Client: A tyrosine follows two glutamates on a helix of my target, nitrogen regulatory protein P-II from Spirochaetales. What would a nanobody need to bind there?

The target sequence is MQRVEIISNKSVEDDVTQALEEYVPDILYTKFPLVYGRGGNDRKLGNTTWPEKNFVLVSYIEDEDLPKVQAVMKAIKKKFPGEGIKLFAIKAEEPF

My starting nanobody is QWQLVESGGGLVQAGGSLRLSCTASGFTISNSMNGWYRQTAGNEREWVAFILLFDVTQYADSVKGRFTISRDNAKNTVYLQMNSLKPEDTAVYYCATRVTIDKSRRRYYEYWGQGTPVTVSS

The two are predicted to dock like this:
């Protein structure tokens, strides 16, 4: 199974969750709805946008569902090309 | 009434090409998740490719670079262009689509075609 982690700009939170639920309807996830991040494409520090407002979504999925989650996140990135949107996936052992 | 019909399968030599078609009737594919799957005898169905909104595509590693999924919304048809075919690509190919009927209640229908056989000889 895969542990997927989405770290994304808060502005697209609803678009991400709605798309995941639509295209991967059995997906189970835990969301941290407001986190503060350091990073992104603009590395200027000390501006009014620092730190960035993000959310984090974590899900443990079967390996066969990873391509669906990847496809959804590709579609979201295409819709919002200027927003910070990251998907990470790592192998996980089955839960106890 | 609602159905998917695959066509374009057949016998081809290794290194050859085939183009599979999947035409929907009774519903519109433009707002659906469309995919191709394949199955060999005695095995579970294996995912091959997806196409989503904005024509975003995803491929299984085994076909990446050789297969291309595409969609023609005017013809209500999804295609799978299969190039550089190998004997291990021999399978029955199925198209599938998921149509949302009630997003708030998470109600979806999943439609499958009858399958089109592909044989790749060495």

Consultant: The starting design has no reliably predicted placement on the target. Every structure and outcome I describe is computed rather than measured, so real binding may differ. Numbering runs sequentially along each chain, without an antibody scheme, and all mutations are in the binder.

Client: Would swapping the starting design for the K103N mutant improve our hit?

Consultant: No, a predicted setback. This CDR3 position trades a long, positive side chain for a short, neutral amide. Neither design settles on the target, so contacts cannot explain the drop.

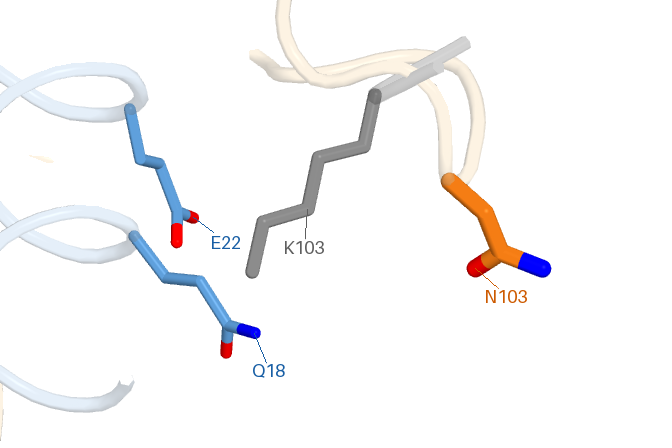
K103N near target Q18 and E22, with the old side chain gray, the new one orange and target residues blue. The close-ups each come from a single predicted structure, whose polar contacts are dashed; the discussion ignores those that don't recur across predictions.

Client: Is L52Y, in CDR2, harmful or helpful to the complex?

Consultant: Harmful, by prediction. The aromatic ring may be too bulky here, but that is a guess while the placement remains uncertain.

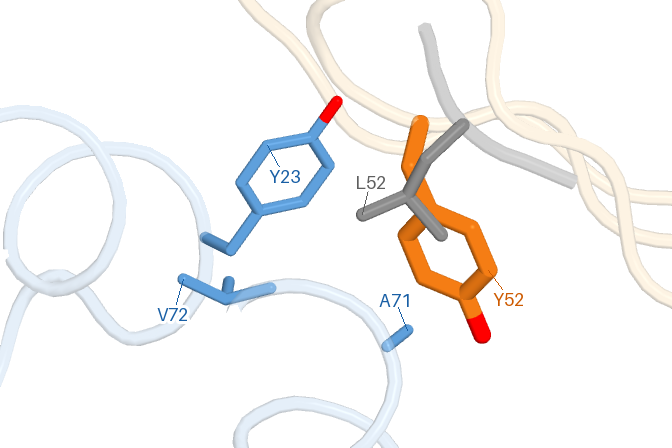
L52Y with target Y23, A71 and V72.

Client: Is complex formation favoured or disfavoured by R98L/T100I?

Consultant: Neither; predicted formation is about the same. Both mutations make CDR3 more hydrophobic, but no dependable binding arrangement emerges. We keep the starting design.

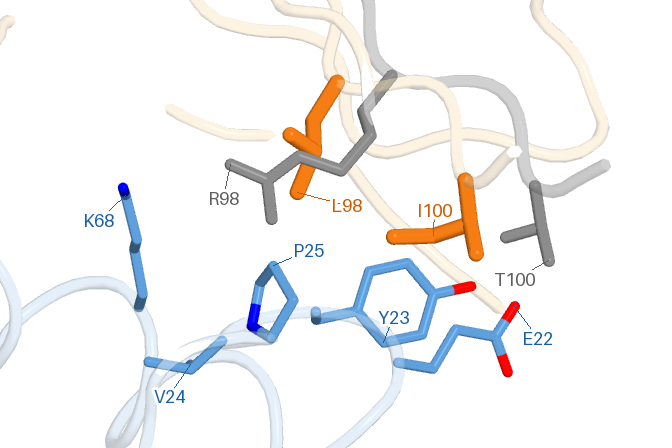
R98L/T100I with target E22, Y23, P25 and K68.

Client: Would switching to L53I improve our hit?

Consultant: No, it is expected to be a lateral change. This CDR2 side chain keeps its size and hydrophobic character, and the complex stays unresolved.

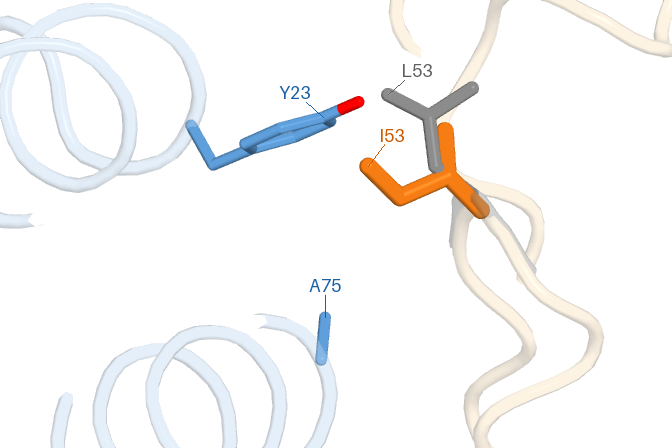
L53I with target Y23 and A75.

Client: Does Q58R/R98L harm or help?

Consultant: It is predicted to harm. CDR2 gains a positive charge while CDR3 loses one. There are no trustworthy contacts to interpret, and this mutant cannot separate the two effects.

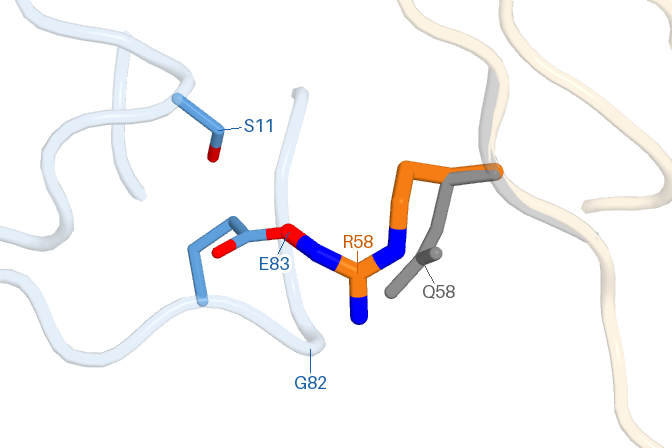
Q58R with target S11, G82 and E83, the old binder laid onto the new pose.

Client: Is complex formation favoured or disfavoured by Q58R alone?

Consultant: Disfavoured, as modelled. Replacing the neutral glutamine with a longer, charged arginine is enough to do harm without R98L. With no settled placement, the reason is unclear.

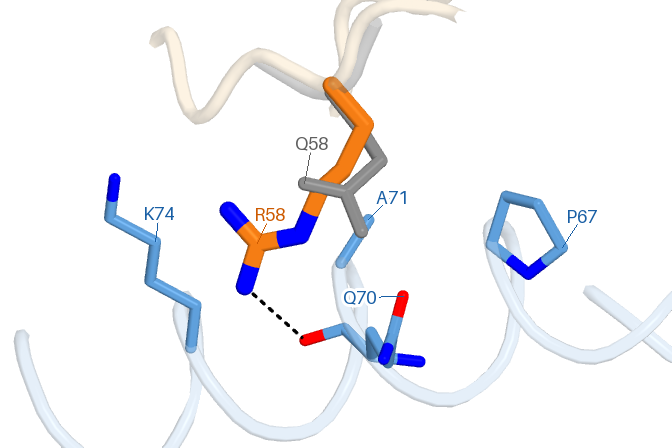
Q58R with target P67, Q70, A71 and K74.

Client: Would the F50Q mutant be an improvement?

Consultant: No, a computed setback. A polar amide replaces an aromatic ring in CDR2. Losing hydrophobic surface may matter, though neither design offers reliable contacts to confirm it.

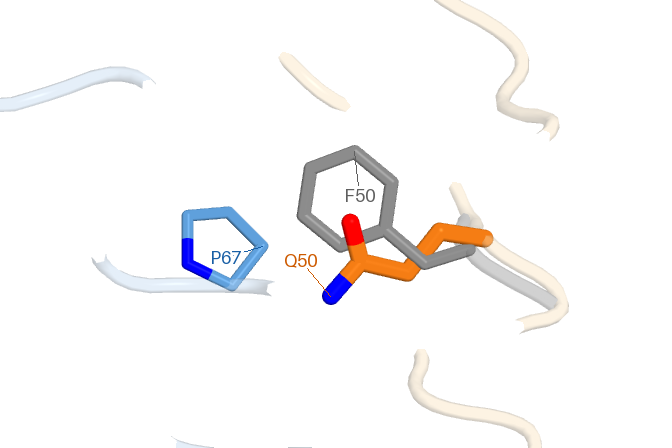
F50Q with target P67, the old binder laid onto the new pose.

Client: Is L52I harmful or helpful?

Consultant: Helpful in the prediction, and it becomes the best design so far. The nanobody now takes a definite position, with its I52 against target Y23, A71 and V72. Isoleucine branches closer to the backbone than leucine. Since tyrosine does worse here, I infer that this hydrophobic patch prefers a compact side chain of that particular shape.

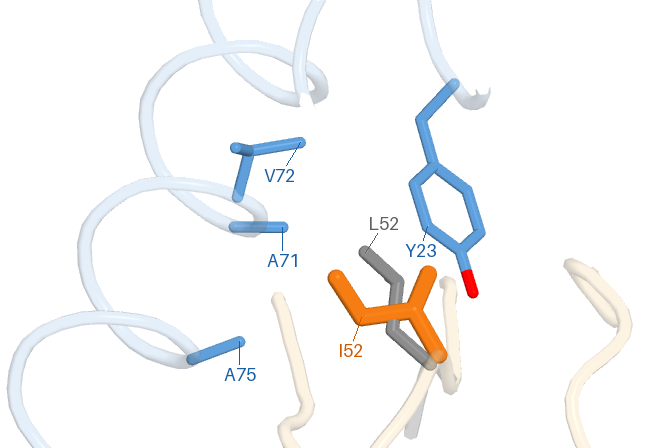
L52I with target Y23, A71, V72 and A75.

Client: With I52 kept, does L53R favour or disfavour complex formation?

Consultant: It strongly favours it, by prediction, and we carry it forward. Binder L53 simply rests against target Y23 and A75. Arginine still lies against Y23, but adds hydrogen bonds to it, including through backbone, and a salt bridge to target E22. Its long stem and charged tip probably suit an aromatic ring beside an acid.

Elsewhere, binder Q58 gains a hydrogen bond to the backbone of target P67 and contact with target A71, while binder I52 loses touch with target V72.

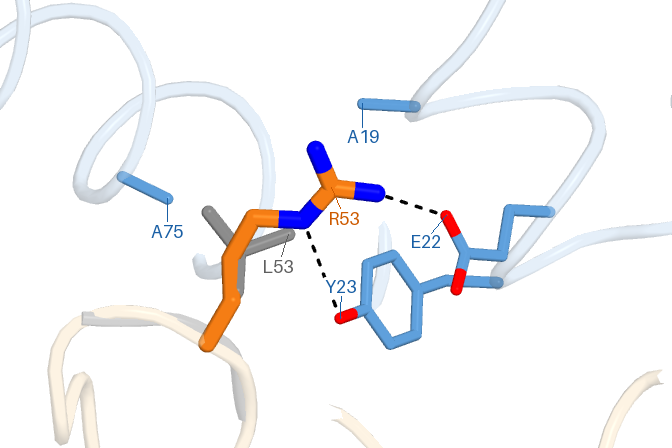
L53R with target A19, E22, Y23 and A75.

Client: Would swapping the best design so far for its F54I mutant improve our hit?

Consultant: No, a large predicted setback. Binder F54, in CDR2, lies against target A75, K78 and K79, with a backbone hydrogen bond to K78. With isoleucine, the nanobody no longer has a convincing placement. A flat ring may cover the hydrocarbon stems of those lysines in a way a short, branched side chain cannot.

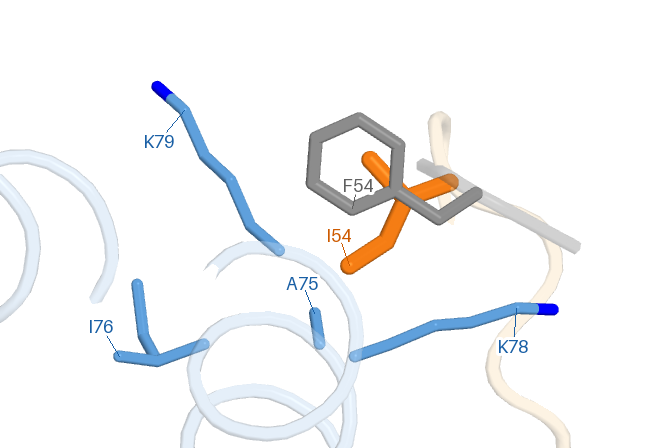
F54I with target A75, I76, K78 and K79, the mutant laid onto the earlier design's pose.

Client: Is S32K/T100I harmful or helpful to the complex?

Consultant: Helpful, as computed, so both mutations stay. In CDR1, S32 has no consistent target contact, and K32 only grazes target Y23. In CDR3, T100 just brushes target E22, whereas I100 nestles against E22 and P25. Binder N31 also gains a backbone hydrogen bond to target Y23, and binder Y108 a hydrogen bond to target D26. Better hydrophobic packing is a plausible reason, but neither mutation can be credited alone.

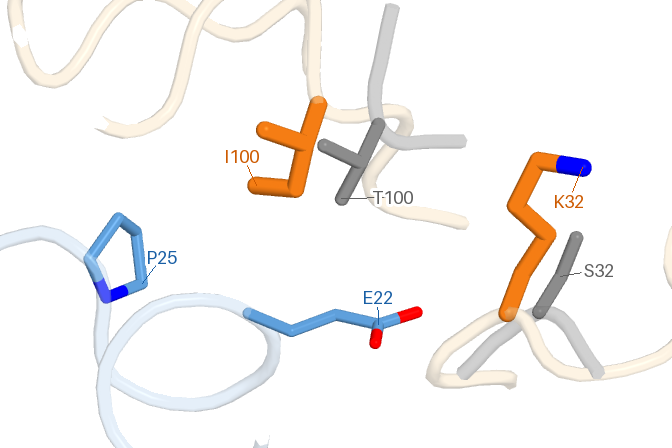
S32K/T100I with target E22 and P25.

Client: Is complex formation favoured or disfavoured by R53P/Y108D?

Consultant: Heavily disfavoured in the prediction, with no credible placement left. Binder R53 has its network with target E22 and Y23, while Y108, in CDR3, touches target P25 and hydrogen-bonds to D26. Proline lacks arginine's hydrogen-bond donors and constrains the backbone, and aspartate could be repelled by target D26. Either or both could be responsible.

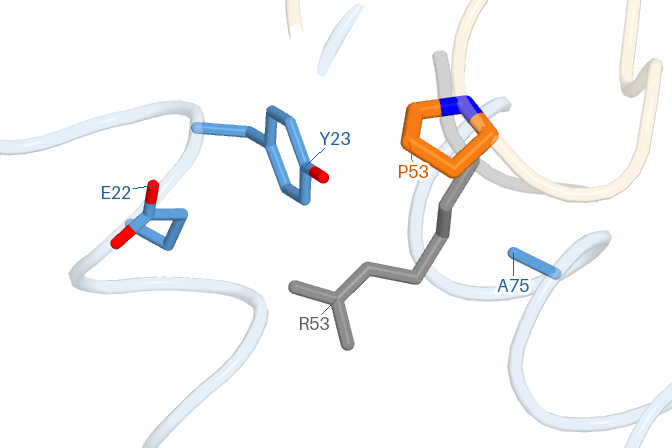
R53P with target E22, Y23 and A75.

Client: Would moving to F54Y/R98L improve our hit?

Consultant: Yes, a predicted improvement, and the new best design so far. Binder Y54 keeps phenylalanine's contacts with target A75, K78 and K79. Binder R98 touches target P25 but sits near the positive target K68; leucine keeps the P25 contact, removes the charge and reaches target Y23. Meanwhile, binder K103 trades its salt bridge with target E22 for a hydrogen bond to the backbone of target Q18, and binder R106 leaves target P25.

Relief of repulsion may contribute, though the two mutations are not separated. R98L brings no gain in the earlier pairs, so any benefit may depend on the nanobody already being seated.

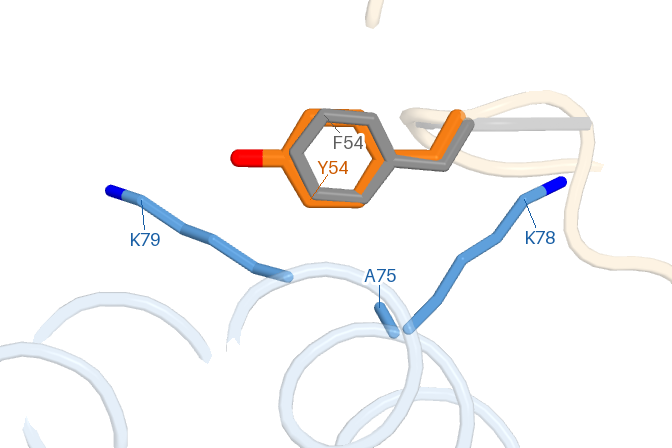
F54Y with target A75, K78 and K79.

Client: Does Y54W/L98K harm or help the complex?

Consultant: It is expected to harm it greatly. Binder W54 retains contact with target A75 and K79 and the backbone hydrogen bond to K78, but no longer packs against K78. Binder K98 still touches target P25, yet loses Y23 and returns a positive charge beside target K68. Repulsion and an oversized ring are both plausible causes.

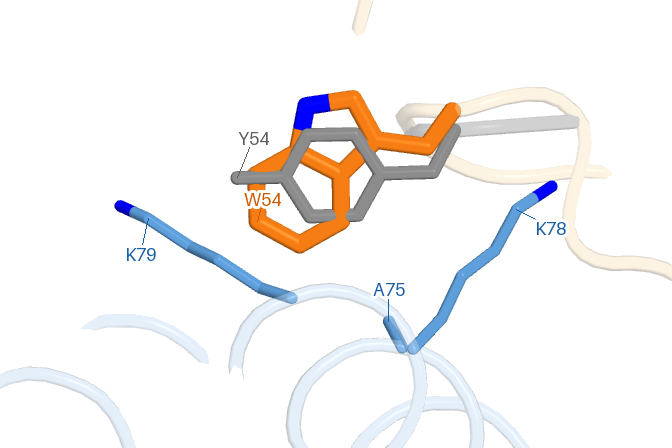
Y54W with target A75, K78 and K79.

Client: Is complex formation favoured or disfavoured by R53I?

Consultant: Disfavoured, as modelled. Isoleucine still leans on target Y23, but loses the hydrogen bonds to it and the salt bridge to target E22. Binder I52 regains target V72, and binder K103 pairs with E22 again, apparently without making up the difference. This suggests that arginine's polar interactions matter beyond packing alone.

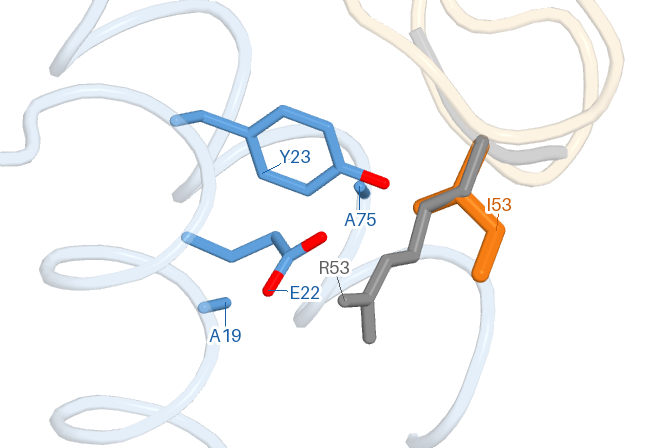
R53I with target A19, E22, Y23 and A75.

Client: Would swapping the best design so far for R53Y/Y54E improve it?

Consultant: No, a major computed setback. Binder Y53 sits against target Y23 and A75 without arginine's polar bonds, and binder E54 makes no lasting contact where the ring used to lie. Binder V56 loses target A71, and binder Q58 loses its hydrogen bond to target P67. Binder D55 gains a salt bridge with target K78, and I52 touches target V72, but these seem poor compensation. Placing an acid near lysines does not guarantee that it pairs with them.

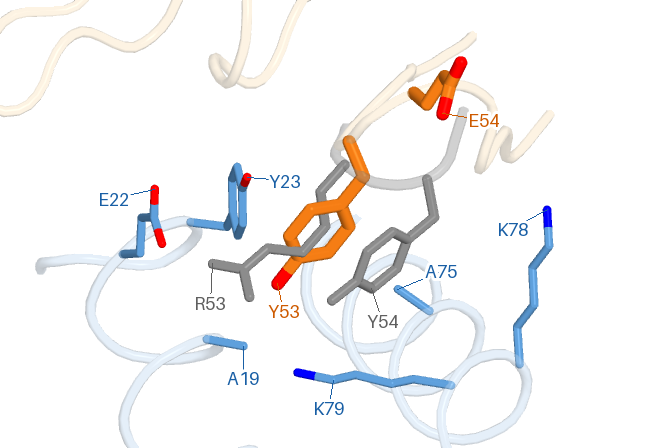
R53Y/Y54E with target E22, Y23, A75, K78 and K79.

Client: Is K103R harmful or helpful?

Consultant: Neither; the prediction is roughly neutral, so lysine stays. Binder K103 lies along target Q18, E21 and E22 and hydrogen-bonds to the Q18 backbone, while arginine keeps only the E21 contact. Those lost contacts seem to matter little. As asparagine does worse in the starting design, length or positive charge may count for more.

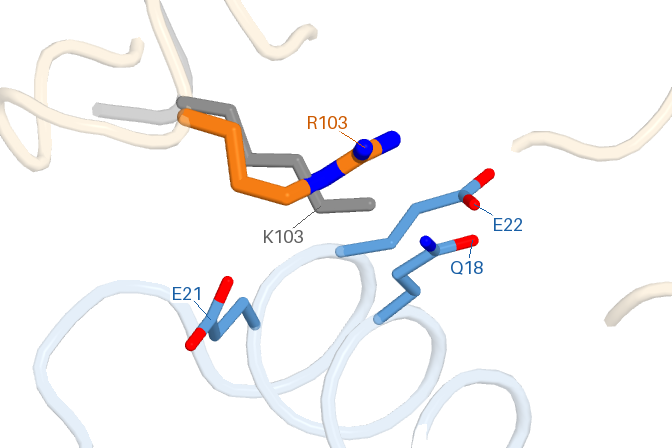
K103R with target Q18, E21 and E22.

Client: Which design comes out best overall?

Consultant: The one carrying S32K/L52I/L53R/F54Y/R98L/T100I. It is predicted to be far better than the start, with a confidently modelled interface.

Its sequence is QWQLVESGGGLVQAGGSLRLSCTASGFTISNKMNGWYRQTAGNEREWVAFIIRYDVTQYADSVKGRFTISRDNAKNTVYLQMNSLKPEDTAVYYCATLVIIDKSRRRYYEYWGQGTPVTVSS

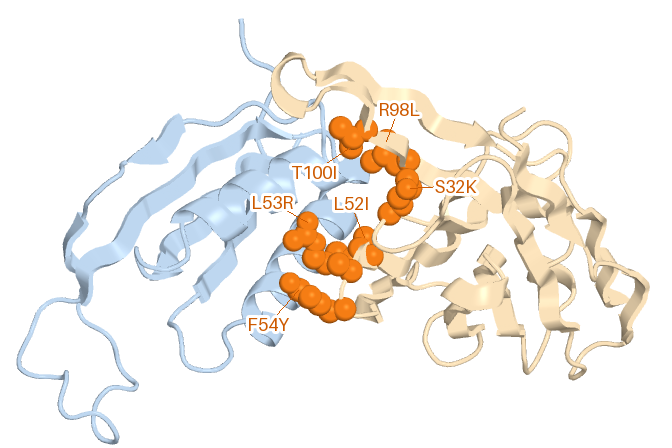
The whole final complex, with the target pale blue, the binder pale orange and side chains that differ from the start as orange spheres.

Client: So what does this target want from a binder?

Consultant: The predictions favour an interface carried mainly by CDR2. They prefer isoleucine at binder position 52 against target Y23 and A71, arginine at 53 to engage target E22 and Y23, and phenylalanine or tyrosine at 54 across target A75, K78 and K79. Around these, binder F50, V56, T57 and Q58, with framework W47, line the target helix from P67 to A75.

Target Y23 is also met by N31 and M33 of CDR1. In CDR3, the favoured combinations put hydrophobic side chains at 98 and 100 beside target P25, keep Y108 hydrogen-bonded to target D26, and accept lysine or arginine at 103.

The predictions argue against losing the binder's arginine at 53 or its ring at 54 and, in the starting design, against tyrosine at 52, glutamine at 50, arginine at 58 and asparagine at 103. On the weaker evidence of paired mutations, they also discourage tryptophan at 54, a positive charge at 98 near target K68, and an acid at 108 near target D26.